Q: What is the target?

A: A glutaredoxin family protein, or possibly one domain of it. The binder is an antibody Fv, and all structures and binding outcomes here come from computation, not measurement.

Q: These are the starting sequences.

Target: MPTKEHKITIYSTQNCPYCVMLKDYLKEKGFKYTDIDVSKDHKKAEEMIEKSGQMGVPVADIDGQIVIGFDKVKVKKILGIN

Starting binder: VH: QVQLQESGPGLVKPSETLSLTCTVSGGSISKRVYAWGWIRQPPGKGLEWIGSIDARGRTHYNPSLKSRVTISVDTSKNQFSLKMNSMTAADTAVYYCARIMLIPTSFPNDYDLGPIDYWGQGTLVTVSS VL: QSALTQPPSVSGAPGQRVAISCTGSSANIGGGKHVHWYQQLPRTAPKLLIYGNDVRYSGVPDRFSGSQSGTSASLVITGLQPEDEADYFCQSFESSTFTIVFGTGTKVTVL

In silico complex, binder last:
Amino acid sequence: MPTKEHKITIYSTQNCPYCVMLKDYLKEKGFKYTDIDVSKDHKKAEEMIEKSGQMGVPVADIDGQIVIGFDKVKVKKILGIN
Amino acid sequence: QVQLQESGPGLVKPSETLSLTCTVSGGSISKRVYAWGWIRQPPGKGLEWIGSIDARGRTHYNPSLKSRVTISVDTSKNQFSLKMNSMTAADTAVYYCARIMLIPTSFPNDYDLGPIDYWGQGTLVTVSS
Amino acid sequence: QSALTQPPSVSGAPGQRVAISCTGSSANIGGGKHVHWYQQLPRTAPKLLIYGNDVRYSGVPDRFSGSQSGTSASLVITGLQPEDEADYFCQSFESSTFTIVFGTGTKVTVL
């Protein structure tokens, strides 16, 4: 039961192992997120590039903090998971 | 909306260099989600990708043409261009410029070349013998 | 020699269903790369019809649909109309050579 709600957006594509791993990790820890498939939505792909400064997926926006790739250490730190 | 227009000579002598320019209107050539490319089609035949250039100037070429092709961009004129050396009769074709949608991939700073959502009207280039 | 294989021609009467195959390899379609489809009317530039395997481009009638399985893809036209008589090309991508690859093209004839 989280003590604080978080706004989590995941920019992802299909056929992306690290995207799956990130989403599965968040589900396992009980966090809700919005999943955006950028492979078929160029407006959202452009939004991801502006936030992250690069083209690759996954990108997580956690309460305005940008995490590139499946960076478990950074995700834990931001969300207070130990 | 976005329009692409080819310009250049319609007739090229054998062994000479083809030079084509594509003018982009209604949109910026500098958007990072697009690459800009050239495709050709010999009369009555299929489509062949020649190459492309992205917003950061990175180029990729069809390996069969790579030794004689240069694609470049002029951001101040919102144009990109094709130079193809050593033209032969086999290079007679309609040449199209194109906007290529880039598809993000799971590798940082990587993409796939995706669909072409805007094509120029095409320009016939004949190589006389 | 990177081309996707399509039948040279298919035909159907108005109102019928036609399907166009696009066969690639593990280097492109079979490697999880999208397939896109273009319609080329006589003496015109190609137009994007389907992208991302199955997404219709803006303004494309719903009688056009796309699918992908394994190393192959298919474009289906239902309710065939006389204006559908055109050449159709598929496209995919090969990451190992960083190239766009086109299909060999299919002429659709409306009888």

Where is the site?

A: It spans Thr13 to Pro17, a mostly helical stretch from Val38 to Ile49, the Gln54 to Pro58 loop, and Ile68 and Gly69. Target residues are unprefixed, while H: and L: mark the heavy and light chains, each numbered sequentially.

Q: Can the H:R32I+H:F107I variant out-bind the starting design?

A: No, it is predicted to fall far short. Originally H:Arg32 rests against Ile49 and H:Phe107 grazes Gly56. The variant has no reliable pose, so contacts cannot explain the drop.

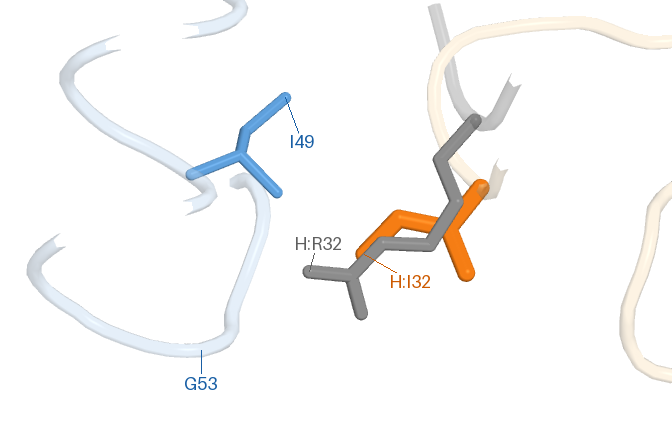
H:R32I near target Ile49 and Gly53, with the old side chain gray, the new one orange and target residues blue. Throughout, dashed lines are the polar contacts of just the one model drawn; the discussion ignores those that don't recur across predictions.

Q: Is H:R32V+H:I103T+H:Y111I+L:V55G a gain or a loss, in your view?

A: Seemingly a large loss, with no dependable pose predicted. The original residues pack against Ile49, Ser39, Met55 and Lys40, respectively. Every replacement is smaller or more polar, which may weaken that packing.

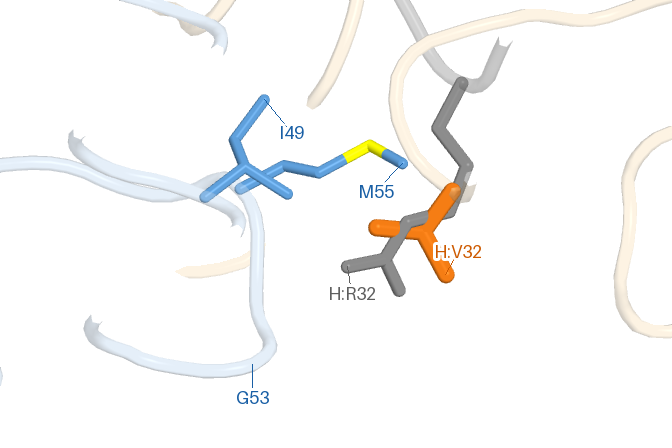
H:R32V near target Ile49, Gly53 and Met55.

Q: Following H:K31Y+H:Y111E, how does the binder compare?

A: It is predicted to bind far worse, with its placement uncertain. The swaps remove the charge that pairs H:Lys31 with Glu46 and put an acid where H:Tyr111 meets nonpolar Met55. Either could hurt.

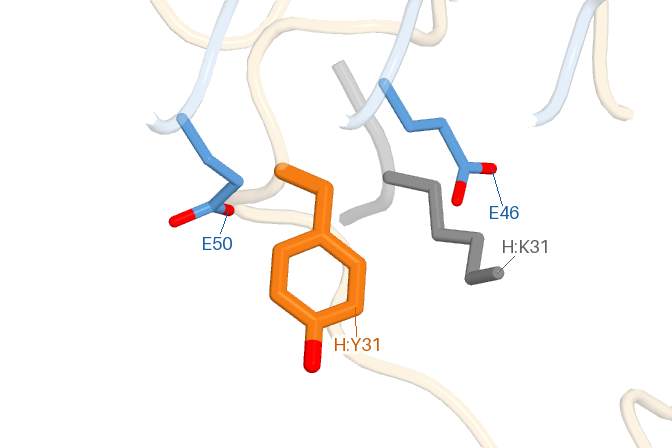
H:K31Y near target Glu46 and Glu50.

Q: Should I expect H:R56L+H:P104Y to leave binding intact, or change it?

A: Expect a large change for the worse, with no convincing pose. H:Arg56 in CDR-H2 has no lasting contact, but H:Pro104 in CDR-H3 nestles among Val38, Ala45, Met48 and Met55, where tyrosine may not fit.

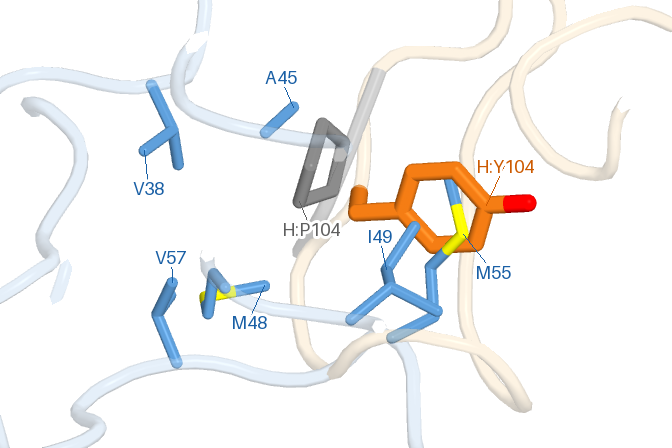
H:P104Y overlaid on the earlier pose, among target Val38, Ala45, Met48, Ile49, Met55 and Val57.

Q: Would H:M101F+H:T105I+H:F107I+L:K33Q be a gain or a loss?

A: A predicted gain, making it the current lead. H:Phe101 keeps methionine's contact with His42 and adds Ala45. H:Ile105 retains the backbone hydrogen bond to Val57. Where phenylalanine only brushed Gly56, H:Ile107 packs against Gly56, Val57 and Ile68 and forms another backbone bond to Val57. H:Val33 also reaches Ile49, while L:33 has no stable contact either way. Closer nonpolar packing probably helps, though no swap is tested alone.

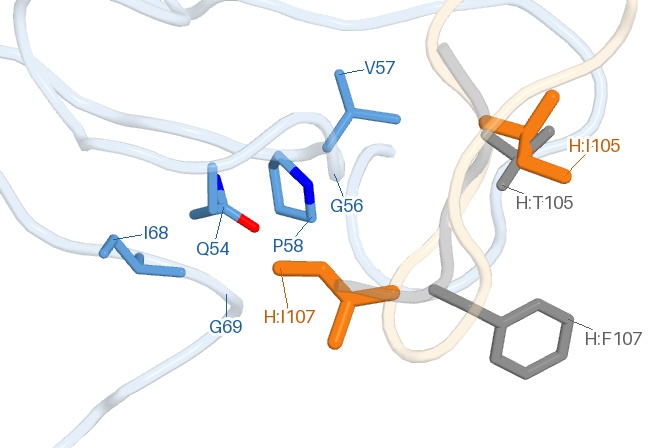
H:F107I+H:T105I beside target Gln54, Gly56, Val57, Pro58, Ile68 and Gly69.

Q: Does H:P108L+H:D117Q weaken or strengthen the grip?

A: It strengthens the modelled grip, and this becomes the current lead. H:Asp117 hardly reaches His42, whereas the longer, neutral glutamine packs against it and hydrogen-bonds. H:108 stays off the target. H:Ile103 and H:Pro104 now meet Thr13, the latter with a backbone hydrogen bond. These additions may outweigh the loss of the Glu46 contacts of H:Lys31 and H:Val33, salt bridge included.

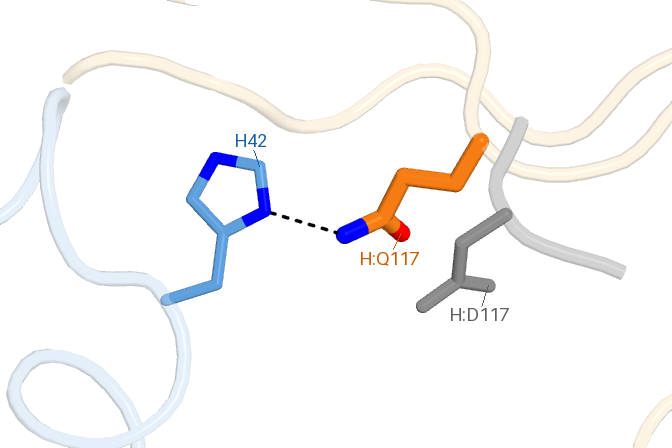
H:D117Q beside target His42.

Q: Can H:Y34F+H:I107P+L:H34G+L:Y51F out-bind the current lead?

A: No, it falls far short in the prediction, and the pose moves. H:Pro107 only skims Tyr18, giving up isoleucine's packing and its bond to Val57, perhaps because proline lacks a backbone NH. L:Gly34 loses Lys40, and framework L:Phe51 keeps Lys40 but loses His42. H:34 goes from grazing Glu46 to packing on His42. The Thr13 contacts and H:Val33's touch on Ile49 disappear.

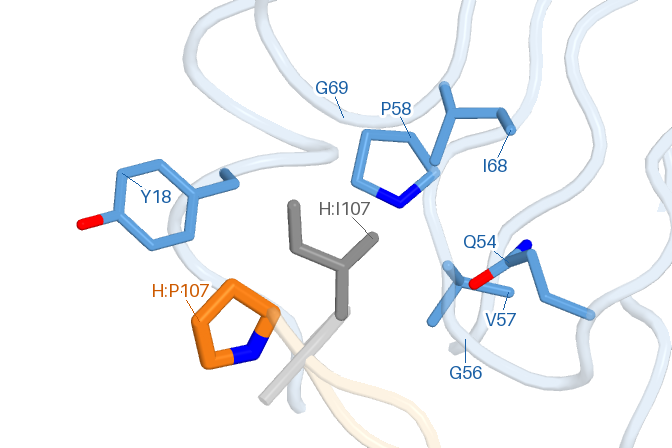
H:I107P near target Tyr18, Gly56, Val57 and Gly69.

Q: Do you see H:I105T+H:L108I as a gain or a loss?

A: Seemingly a heavy loss in computed binding. In the current lead H:Ile105 lies against Asn15, whereas threonine makes a backbone bond to Val57 instead. H:108 remains out of contact. The Glu46 contacts and H:Pro104's packing on Val38 return, but Thr13 is lost, suggesting that CDR-H3 slips back toward its earlier seating.

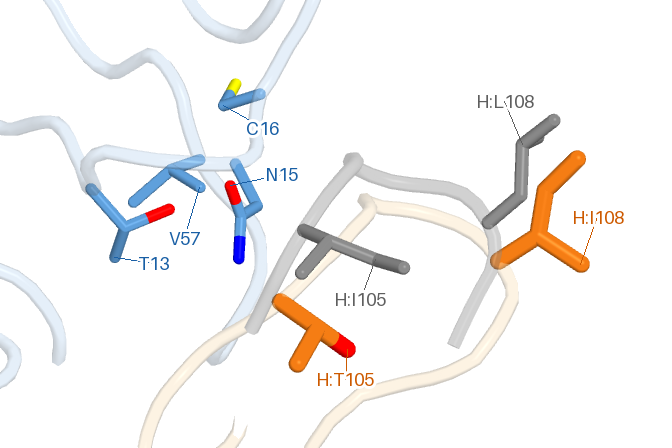
H:I105T+H:L108I near target Thr13, Asn15, Cys16 and Val57.

Q: Following H:S106L+H:D112A+L:G32S+L:H34L, how does binding compare?

A: It is predicted to be much worse, and no pose is trustworthy. In the current lead, H:Ser106 and L:Gly32 make backbone bonds to Val57 and Asn15, H:Asp112 brushes Asn15, and L:His34 meets Lys40. Larger side chains might crowd those close backbone approaches.

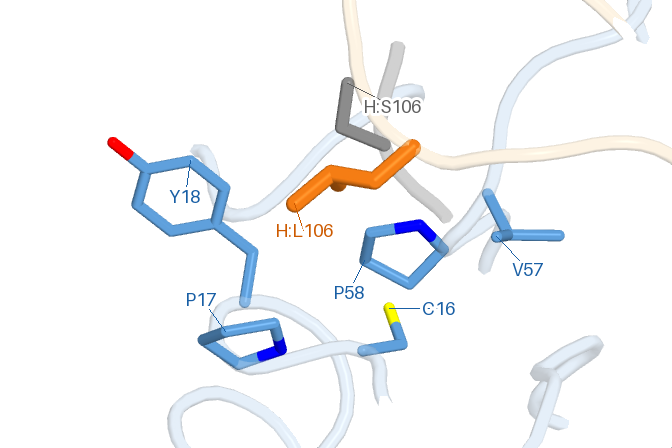
H:S106L near target Cys16, Pro17, Tyr18, Val57 and Pro58.

Q: Should I expect H:R32Q+H:Y34V to leave binding intact?

A: No, expect it to worsen sharply, without a settled pose. These CDR-H1 residues only graze Met55 and Glu46 in the current lead, so their contacts do not explain the drop.

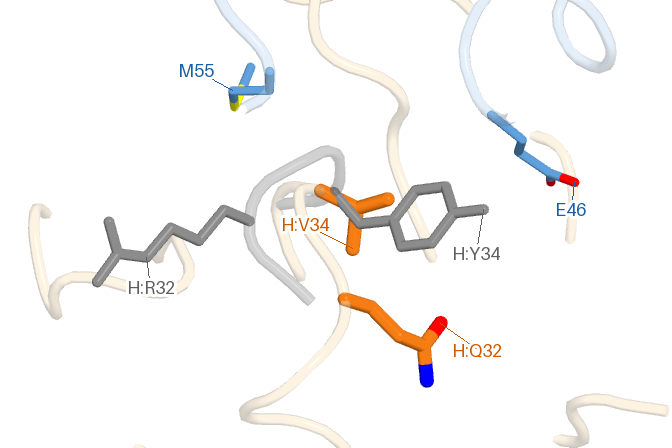
H:R32Q+H:Y34V overlaid on the earlier pose, near target Glu46 and Met55.

Q: Would H:Y34M+H:P115G be a gain or a loss?

A: A large predicted loss, with the pose unresolved. H:Tyr34 only skims Glu46, but H:Pro115 packs against His42. Glycine removes that ring and may loosen CDR-H3.

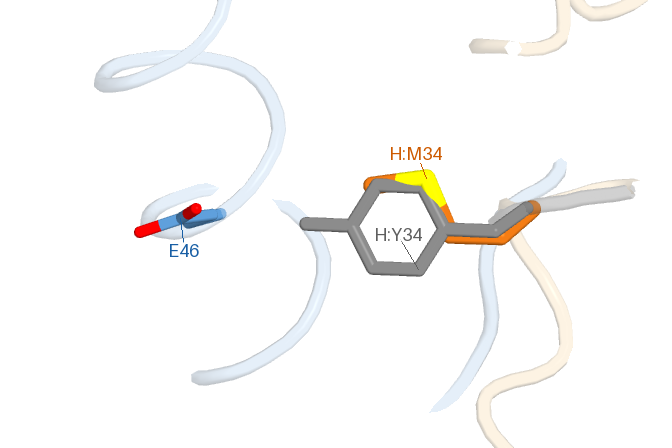
H:Y34M overlaid on the earlier pose, near target Glu46.

Q: Does H:F101M+H:I103V+H:I105T+L:Q33N weaken or strengthen the grip?

A: It greatly weakens the predicted grip, leaving no credible pose. The heavy-chain swaps trim side chains covering His42, Ala45, Thr13, Ser39 and Asn15, plausibly thinning the interface. L:Gln33 has only a glancing contact with Asn15 to lose.

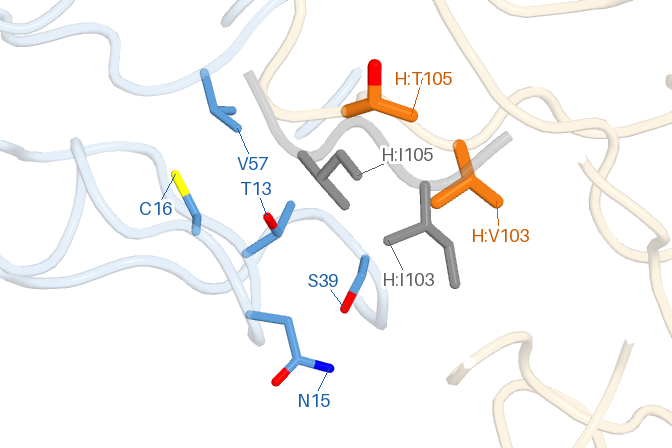
H:I105T+H:I103V near target Thr13, Asn15, Cys16, Ser39 and Val57.

Q: Can H:V33W+H:F101S+H:P115S+L:H34S out-bind the current lead?

A: No, it is predicted to trail badly, with no clear placement. Serines replace three rings that rest on His42, Ala45 and Lys40, and tryptophan may be too bulky where H:Val33 meets Ile49.

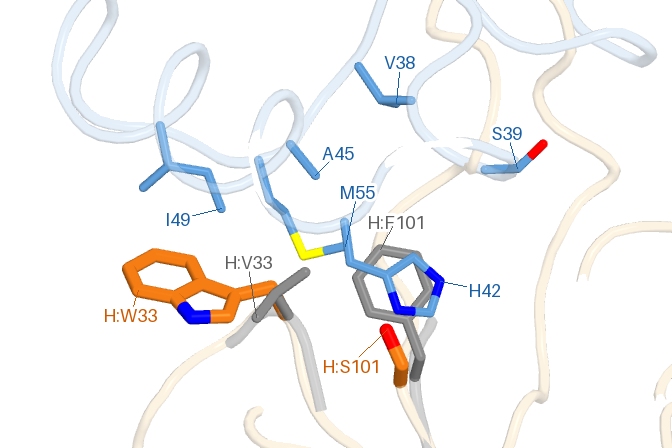
H:V33W+H:F101S overlaid on the earlier pose, near target His42, Ala45, Ile49 and Met55.

Q: Is H:Y34H+H:I103T+H:P104W+L:Q33N a gain or a loss, as you see it?

A: Seemingly a steep loss, and the predicted pose is unreliable. H:Ile103 covers Thr13 and Ser39, and H:Pro104 fits against Thr13, Met55 and Val57. Like tyrosine, tryptophan may overfill the proline's place. The other two positions make only faint contacts.

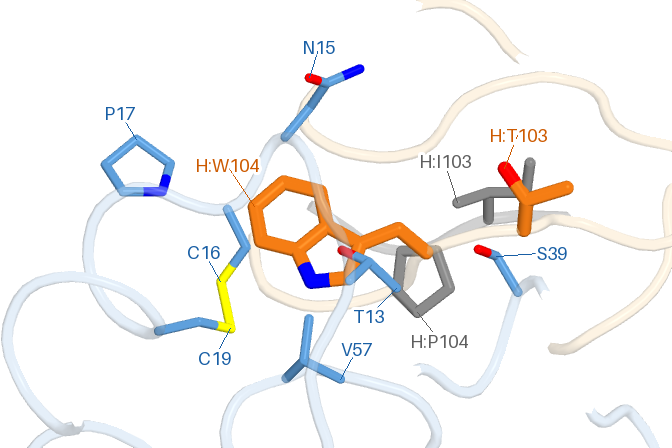
H:P104W+H:I103T overlaid on the earlier pose, near target Thr13, Asn15, Ser39 and Val57.

Q: Following H:R32N+H:S106Y, how does the binder compare?

A: Its modelled binding is far worse. H:32 still just brushes Met55. H:Tyr106 packs against Cys16, Pro17 and Tyr18 but loses serine's backbone bond to Val57. Thr13 is lost too, as H:Pro104 returns to Val38 and Met48 and H:Val33 to Glu46. The extra bulk may unseat the loop.

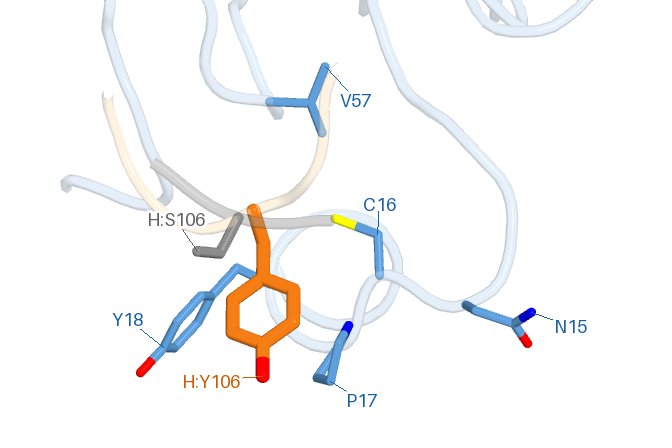
H:S106Y beside target Asn15, Cys16, Pro17, Tyr18 and Val57.

Q: Should I expect H:V33D+H:F101L+H:L102V+H:P115L to change binding?

A: Yes, expect it to be much worse, with no firm pose. Aspartate brings charge to where H:Val33 meets nonpolar Ile49, and leucines replace two rings against His42. Either could be costly, while H:Leu102 has only a light touch on Met55 at stake.

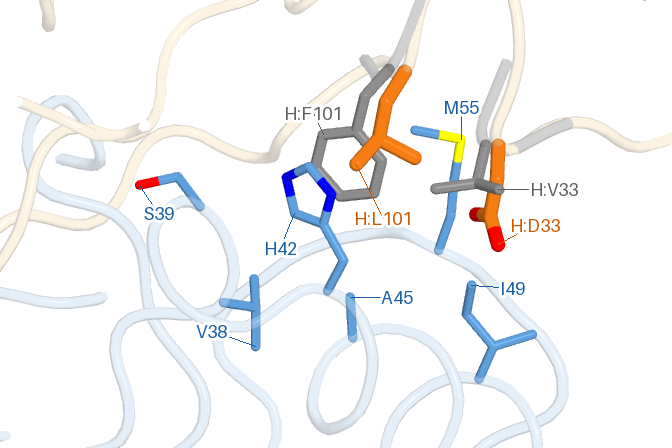
H:F101L+H:V33D overlaid on the earlier pose, near target His42, Ala45, Ile49 and Met55.

Q: Would H:R32I+H:V33I be a gain or a loss?

A: A predicted gain, so it becomes the current lead. Where arginine grazed Met55, H:Ile32 packs against Gln54 and Met55. H:Ile33 keeps Ile49 and adds Met55, so both seem to suit this largely nonpolar patch. The design now contains both swaps of the first variant, which suggests that their value depends on the surrounding residues.

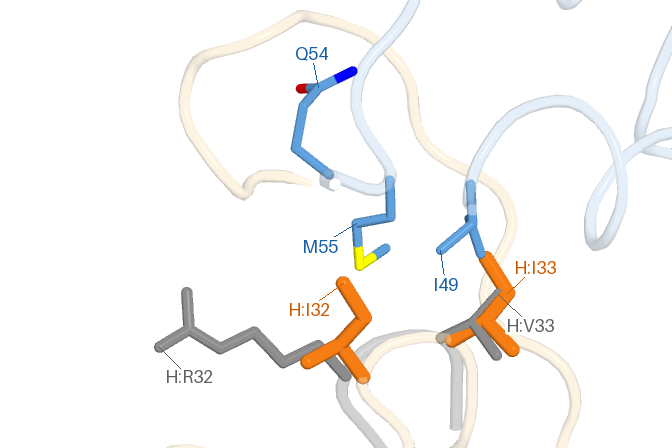
H:R32I+H:V33I beside target Ile49, Gln54 and Met55.

Q: Which design is best overall?

A: This last one, which carries H:R32I+H:V33I+H:M101F+H:T105I+H:F107I+H:P108L+H:D117Q+L:K33Q. It is predicted to bind far better than the start, with a confidently modelled interface.

Final binder: VH: QVQLQESGPGLVKPSETLSLTCTVSGGSISKIIYAWGWIRQPPGKGLEWIGSIDARGRTHYNPSLKSRVTISVDTSKNQFSLKMNSMTAADTAVYYCARIFLIPISILNDYDLGPIQYWGQGTLVTVSS VL: QSALTQPPSVSGAPGQRVAISCTGSSANIGGGQHVHWYQQLPRTAPKLLIYGNDVRYSGVPDRFSGSQSGTSASLVITGLQPEDEADYFCQSFESSTFTIVFGTGTKVTVL

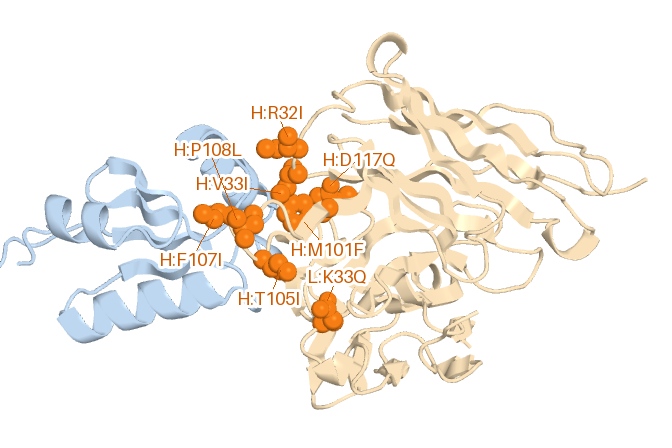
The final complex, with the target pale blue, the binder pale orange and side chains that differ from the start as orange spheres.

Q: What does this target want from a binder?

A: The predictions favor a closely seated CDR-H3. That means phenylalanine at H:101 against His42 and Ala45, isoleucines at H:103, H:105 and H:107, and a compact proline at H:104 against Thr13. A small H:Ser106 joins H:Ile107 in backbone bonding to Val57, while isoleucines at H:32 and H:33 cover Ile49, Gln54 and Met55.

They also favor polar partners around that core: H:Gln117 for His42, H:Tyr34 for Glu46, and L:His34 for Gln14. L:Gly32 bonds to Asn15 through its backbone, and L:Tyr51, L:Gly52, L:Asp54 and L:Val55 surround Lys40, with the aspartate forming a salt bridge.

They disfavor bulk at H:104 or H:106, proline at H:107, acids facing Ile49 or Met55, and stripping the rings around His42 and Lys40. Since every variant combines swaps, these preferences for individual positions remain inferences.